# Fitting a nanobody to a DUF6894 domain

How can a binder cover a hydrophobic patch while accommodating the charges around it? On this DUF6894 domain-containing protein from Mesorhizobium, aromatic side chains on strands meet a helical surface bearing methionines, glutamates and an arginine. All structures and changes in binding described here are predictions, not measurements.

Target sequence: MPLYFFDFSDTGESYPDTVGTGLISFDAAKDEAVRALMEMAREMLPDGAYRELTFKVRDETGRQLVQVTIKFELQTN

Starting nanobody: EVQLLESGGGEVQPGGSLRLSCAASGFPVSSYYMHWYRQAPGKQREWVSTIKTDGSTEYASSVKGRFTISRDNAKNTLYLQMSSLRAEDTAVYYCAKSFMRGGSTLYFLYWGQGTLVTVKP

Structure prediction before any mutation:
């Protein structure tokens, strides 16, 4: 199986993926990044007035293929 | 909805044994790295054991040879068999799941509520 790397960031704090996950295709890697990010958002949000959760998906060559981001913003007026 | 429900904690004599269970729902345990962590009163949460998707296992040096992590895919349940228990094993034990399938889960985990293990003299 092709190997994909899911670099995570949380409002500018970076958490690189040094392990990787074998998935059957790019579409599967994209879907996994979306699914995982939604699960993380359900557990981590809301927290404060601003949060930005991102997965950047890389292939084995290090090429970035897709970025998935969830932003949370809360404004009180 | 992801849930992790730990059970099997209790009081035990030194040298005794307990089996902890973590009933999982909303995902198959076989598709994720699954972990046990523990937190003793006044201490930081520490890693205890991991079972990987291929079934291979890893243990903290403090528990190696005494604790065994396993899973039952049909029951969707993670286990920790603890033996030769010592006073320093007294802690709340947590089941934890990676958010990403496979091994891409180095930094953030989904946590259960914990189950208390007390080793009494």
């Amino acid at each position: 199986m092709p190997l994909y790397f899911f670099d995570f960031s949380d409002t500018g704090e970076s958490y690189p993926d040094t392990v990787g996950t074998g998935l059957i295709s790019f579409d599967a890697a994209k879907d996994e990044a979306v699914r995982a990010l939604m699960e993380m958002a359900r557990e981590m949000l809301p927290d404060g007035a601003y949060r930005e959760l991102t997965f950047k998906v890389r292939d084995e060559t290090g090429r970035q293929l897709v970025q998935v981001t969830i932003k949370f913003e809360l404004q009180t007026n | 909805e992801v849930q992790l429900l730990e059970s099997g904690g209790g009081e035990v004599q030194p040298g005794g044994s307990l089996r902890l269970s973590c009933a999982a729902s909303g995902f198959p345990v076989s598709s994720y790295y699954m972990h046990w962590y523990r937190q003793a009163p006044g201490k930081q949460r520490e890693w205890v054991s991991t079972i990987k998707t291929d079934g291979s296992t890893e243990y903290a040096s403090s528990v190696k040879g005494r604790f065994t992590i396993s899973r039952d895919n049909a029951k969707n349940t993670l286990y920790l068999q603890m033996s030769s228990l010592r006073a320093e094993d007294t802690a709340v034990y947590y089941c934890a799941k990676s958010f990403m399938r496979g091994g891409s889960t180095l930094y953030f985990l989904y946590w259960g509520q914990g189950t208390l293990v007390t080793v009494k003299p």

Numbering is sequential along each chain, with no antibody scheme. Each nanobody mutant is made from and compared with the template, the best design so far.

## 1. S104M

Problem: What does S104M do in the nanobody's CDR3 loop?

Solution: It is expected to reduce affinity. Ser104 hydrogen-bonds to target Asp17 and Thr21 and the backbone of Gly20 and Thr21. The mutant cannot be placed reliably, but methionine may be too bulky for this polar loop.

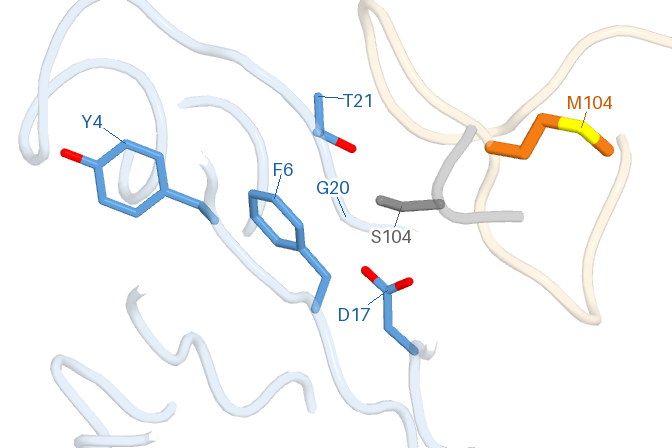
S104M, with the old side chain gray, the new one orange, and target residues including Asp17, Gly20 and Thr21 blue. Here and below, any dashes link polar atoms that lie close in one sampled model; the discussion ignores those that don't recur across predictions.

## 2. F99Y and S104Y

Problem: What follows from two CDR3 tyrosines, F99Y and S104Y?

Solution: Affinity is expected to fall. Phe99 lies against target Glu39, Met40 and Glu43, while Ser104 meets the target loop. With no dependable model of the mutant complex, the two effects cannot be separated.

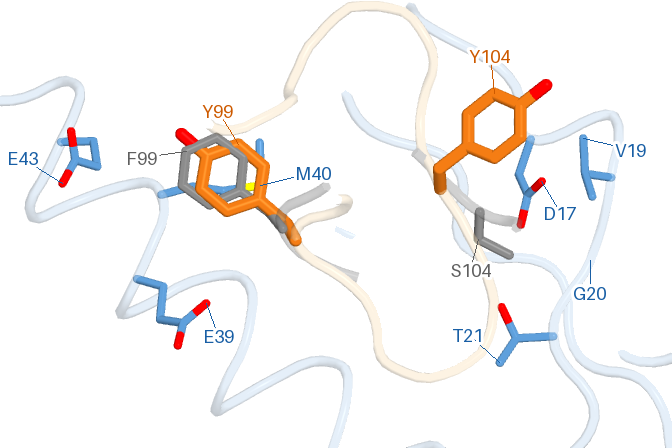
F99Y and S104Y with target Asp17, Thr21, Glu39, Met40 and Glu43.

## 3. Y107E

Problem: How does Y107E, exchanging a ring for an acid, fare?

Solution: It is expected to enhance affinity and becomes the template. Tyr107 rests on target Tyr15 and hydrogen-bonds to the Pro16 backbone, whereas Glu107 only grazes Tyr15. Ser104 also loses its bonds to target Asp17 and Thr21. These contacts do not explain the gain.

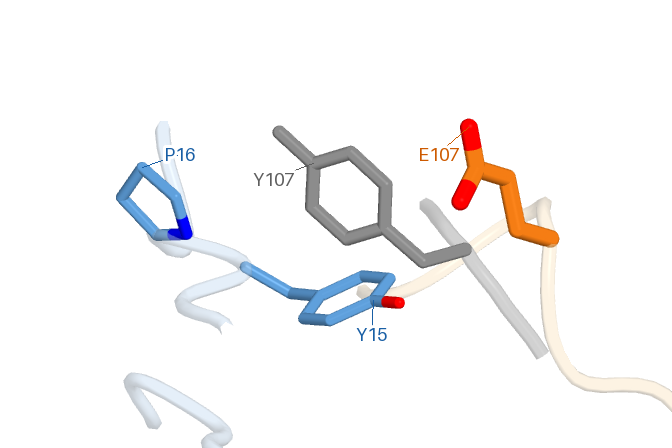
Y107E with target Tyr15 and Pro16.

## 4. F99V and Y110A

Problem: What happens when F99V and Y110A shrink two aromatic residues?

Solution: A large reduction in affinity is expected. Phe99 covers the target helix and Tyr110 leans on its Glu43. The mutant has no reliable placement; lost packing at either position is a plausible cause.

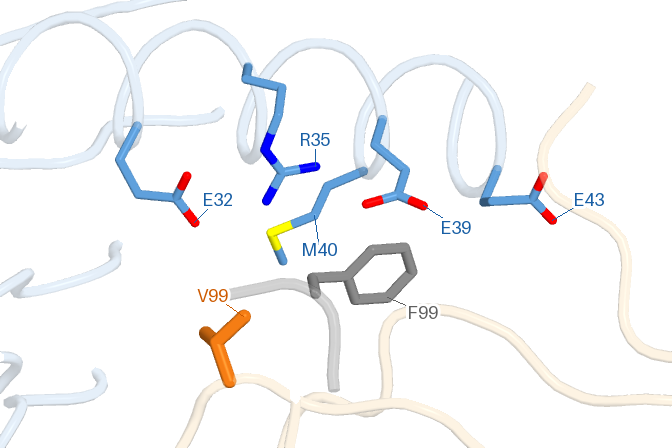
F99V, overlaid on the template's pose, with target Glu39, Met40 and Glu43.

## 5. S104K

Problem: What is the effect of adding a positive charge with S104K?

Solution: It is expected to reduce affinity sharply. Ser104 now only brushes target Phe6 and Asp17, yet lysine leaves the binding mode uncertain. Together with the methionine and tyrosine mutants, this suggests limited room.

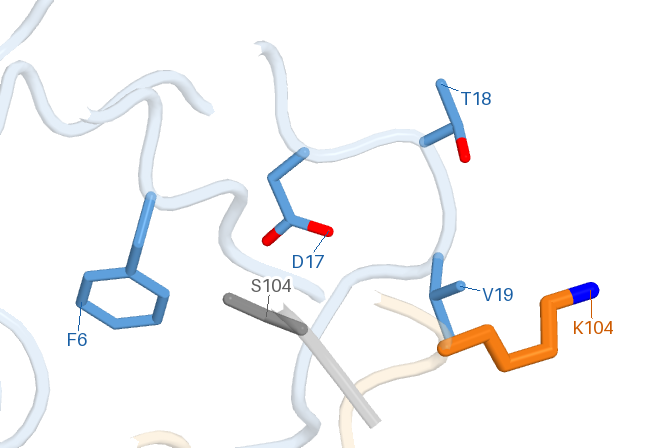
S104K, overlaid on the template's pose, with target Phe6, Asp17 and Val19.

## 6. E107P

Problem: How does the loop respond to E107P?

Solution: Enhanced affinity is expected, and proline is carried forward. Pro107 packs against target Tyr15, which glutamate hardly reaches, and binder Leu106 gains contact with the same ring. Proline's nonpolar surface and restricted backbone may both help.

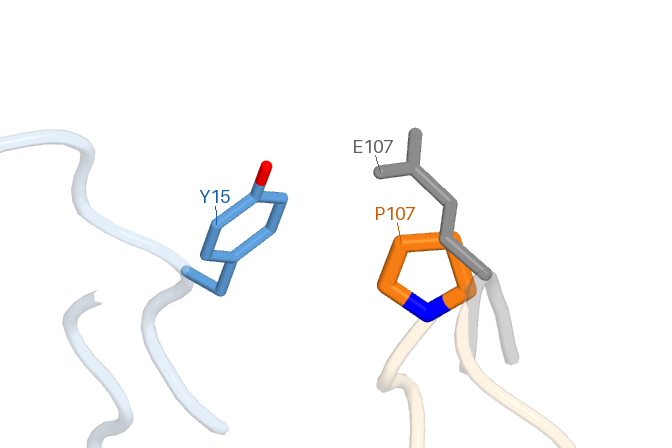
E107P with target Tyr15.

## 7. G102A and G103K

Problem: What comes of giving two glycines side chains through G102A and G103K?

Solution: Affinity is expected to stay about the same, so the template stands. The glycines make little contact, whereas Ala102 meets target Thr21 and Lys103 meets target Val19. Binder Met100 loses target Ala36, perhaps offsetting these additions.

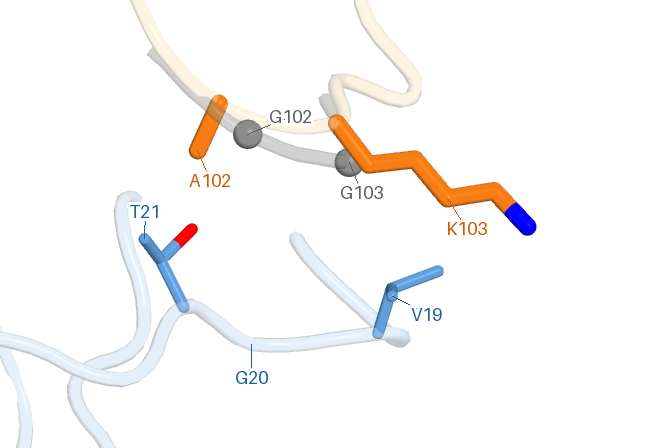
G102A and G103K with target Val19, Gly20 and Thr21.

## 8. F99Y and Y110R

Problem: How does F99Y fare alongside Y110R?

Solution: The pair is expected to enhance affinity, and both enter the template. Tyr99 keeps phenylalanine's helix packing but loses a backbone hydrogen bond to target Arg35. Arg110 retains contact with target Glu43 and adds a salt bridge. That charge pairing is a plausible reason, though neither mutation is isolated.

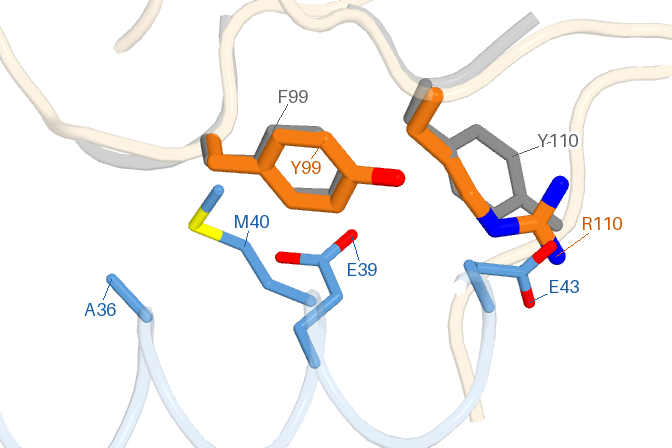
F99Y and Y110R with target Glu39, Met40 and Glu43.

## 9. Y32D and G103H

Problem: What do Y32D in CDR1 and G103H in CDR3 do together?

Solution: They are expected to reduce affinity greatly. In the template, Tyr32 hydrogen-bonds to target Arg35 and Gly103 skims target Val19. No trustworthy arrangement emerges for the mutant, so the cause is unresolved.

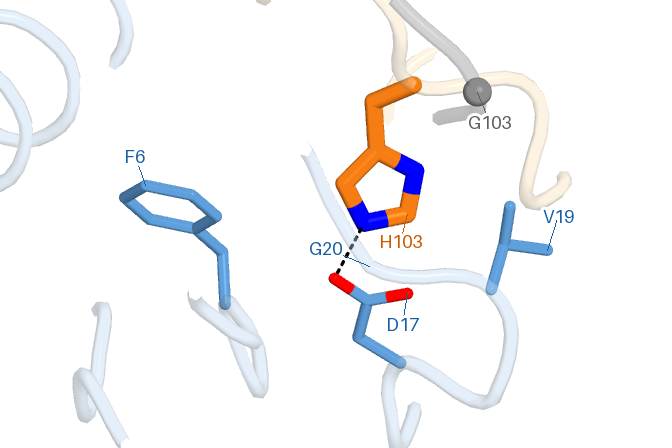
G103H with target Asp17, Val19 and Gly20.

## 10. R101N

Problem: What if R101N substitutes a short, neutral amide?

Solution: Expected affinity drops steeply. Arg101, although near the like charge of target Arg35, forms a salt bridge with target Glu32 and backbone hydrogen bonds to Thr21 and Glu32. Asn101 instead touches target Val19. The nanobody shifts and loses other contacts, including its Tyr32 bond to target Arg35, apparently without enough compensation.

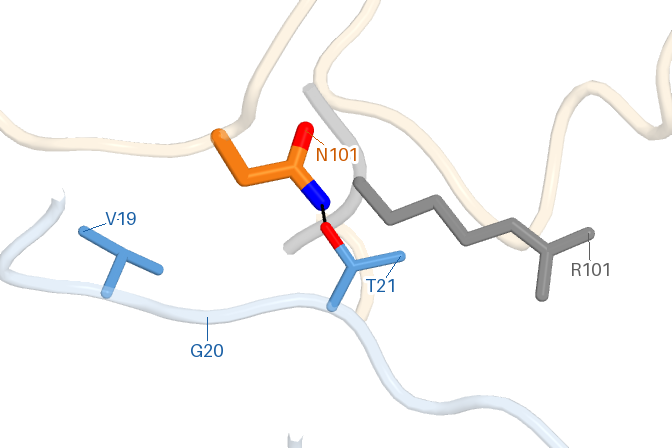
R101N, with the template overlaid on the new pose, beside target Val19, Gly20 and Thr21.

## 11. R101Y and F108W

Problem: How does the site receive the large rings of R101Y and F108W?

Solution: This mutant is expected to reduce affinity. Tyr101 contacts target Thr21, Leu23 and Glu32 but gives up the salt bridge. Trp108 keeps phenylalanine's contacts with target Phe8, Tyr15 and Met40 and adds Met44. The extra packing seems insufficient, and either mutation could be responsible.

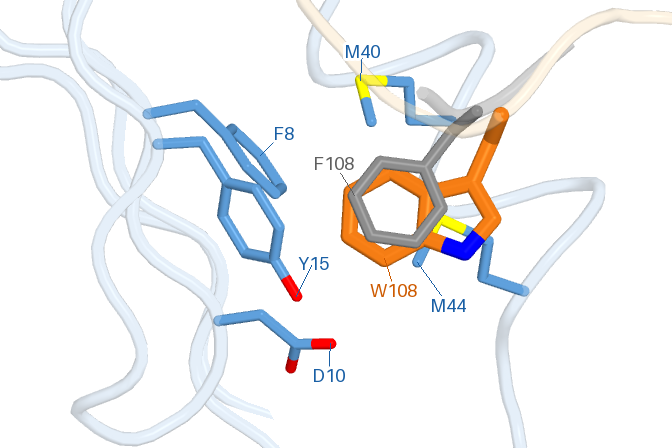
F108W with target Phe8, Tyr15, Met40 and Met44.

## 12. P28T and T105G

Problem: What results from P28T in CDR1 combined with T105G?

Solution: Much lower affinity is expected. Position 28 has no lasting target contact either way, while Gly105 lacks threonine's contact with target Val19. The nanobody moves, separating Leu106 from target Met40 and Phe55, and Phe108 from target Tyr15. Either mutation might loosen its loop.

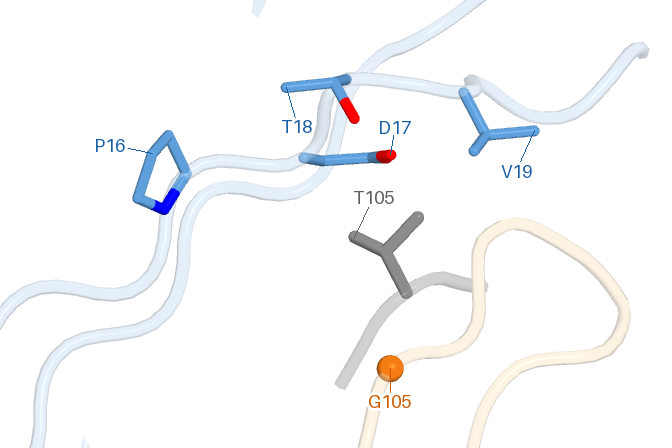
T105G with target Asp17, Thr18 and Val19.

## 13. Y32H and R101V

Problem: What is the combined effect of Y32H and R101V?

Solution: They are expected to enhance affinity, and both are kept. In a shifted pose, Val101 trades arginine's polar contacts for target Phe6, Ala36 and Phe55, while binder Met100 leaves Phe6 and Ala36. His32 hydrogen-bonds to target Glu39, where tyrosine engages Arg35. Binder Val2, Lys97 and Tyr99 gain interactions with target Glu43. The benefit may come from this whole rearrangement, and neither mutation alone can be credited.

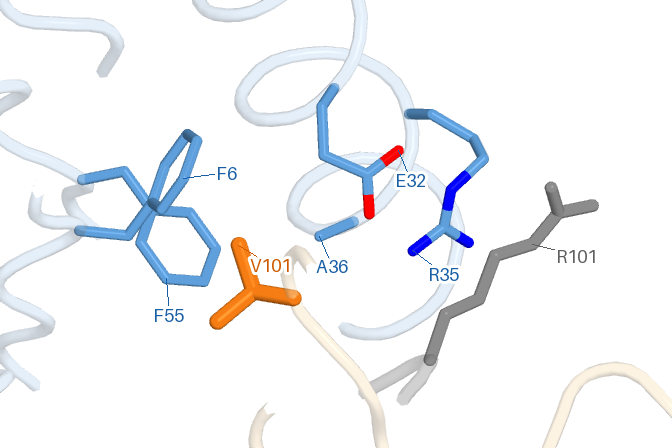
R101V, with the previous template overlaid on the new pose, beside target Phe6, Glu32, Ala36 and Phe55.

## 14. Y99I

Problem: What does the branched side chain of Y99I do?

Solution: It is expected to reduce affinity markedly. Ile99 keeps target Glu39 and Met40 and reaches Arg35 and Ala36, but loses tyrosine's packing and hydrogen bond with Glu43. As the nanobody shifts, its Val2 and His32 lose their helix contacts. A ring's longer reach probably matters here.

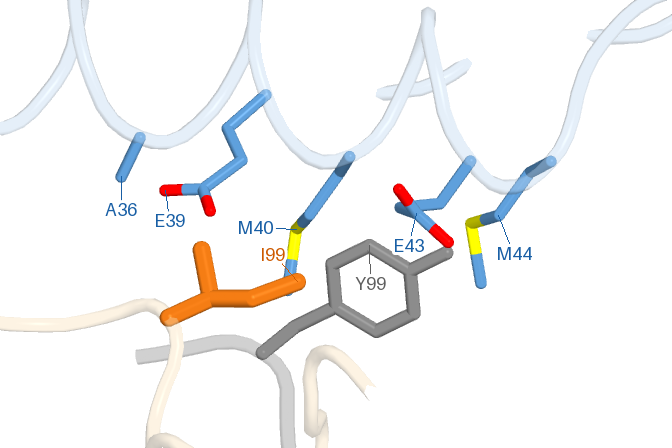
Y99I with target Ala36, Glu39, Met40 and Glu43.

## 15. Y99R

Problem: How does Y99R, a positive charge near the target's glutamates, fare?

Solution: A severe loss of affinity is expected. Tyr99 spans target Glu39, Met40 and Glu43, whereas the arginine mutant cannot be positioned with confidence. Complementary charge seemingly cannot replace aromatic packing.

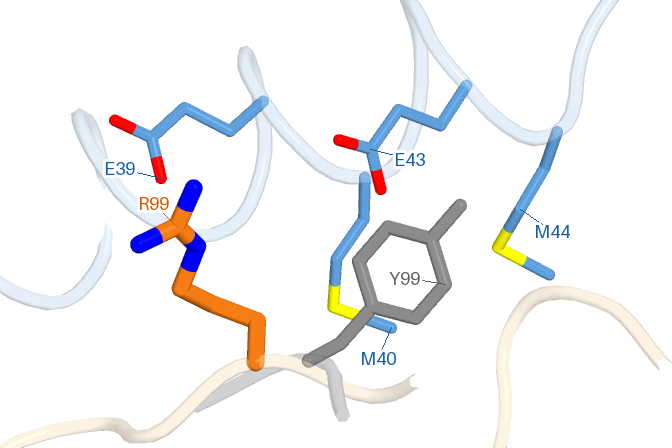
Y99R with target Glu39, Met40, Glu43 and Met44.

## 16. G102R

Problem: What happens when G102R replaces glycine with a long, basic residue?

Solution: It is expected to reduce affinity strongly. Gly102 makes a backbone hydrogen bond to target Glu32. The mutant's binding geometry is uncertain, but arginine may crowd or distort the loop.

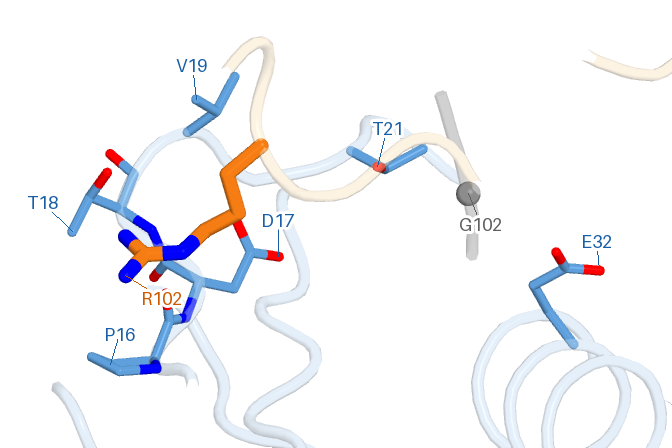
G102R, overlaid on the template's pose, with target Asp17, Val19, Thr21 and Glu32.

## The resulting design

Mutant 13 is the best overall, carrying Y32H, F99Y, R101V, Y107P and Y110R. Its interface is confidently modelled, and its expected affinity is far above that of the starting nanobody.

Final sequence: EVQLLESGGGEVQPGGSLRLSCAASGFPVSSHYMHWYRQAPGKQREWVSTIKTDGSTEYASSVKGRFTISRDNAKNTLYLQMSSLRAEDTAVYYCAKSYMVGGSTLPFLRWGQGTLVTVKP

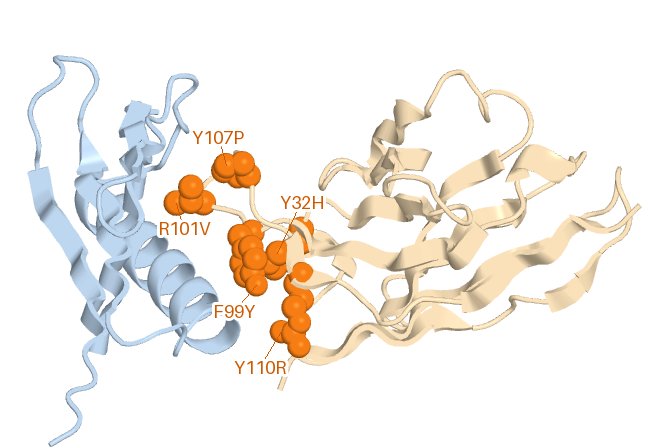
The final complex, with the target pale blue, the nanobody pale orange and side chains that differ from the start as orange spheres.

## What this target wants

The predictions favor a nonpolar CDR3 core. Val101 meets target Phe6, Ala36 and Phe55, while Leu106, Pro107 and Phe108 together cover target Phe8, Tyr15, Met40 and Met44.

Along the helix, they favor an aromatic residue at binder position 99, supported by hydrogen bonding and positive charge. Binder His32 and Lys97 engage target Glu39, and binder Lys97, Tyr99 and Arg110 engage target Glu43.

Small residues look safest at binder positions 102 to 104, where the glycines bond through their backbones to target Glu32 and Thr21, although Ala102 with Lys103 is tolerated in an earlier pose. The predictions discourage bulk at 104, arginine at 102, asparagine at 101 and removal of the ring at 99.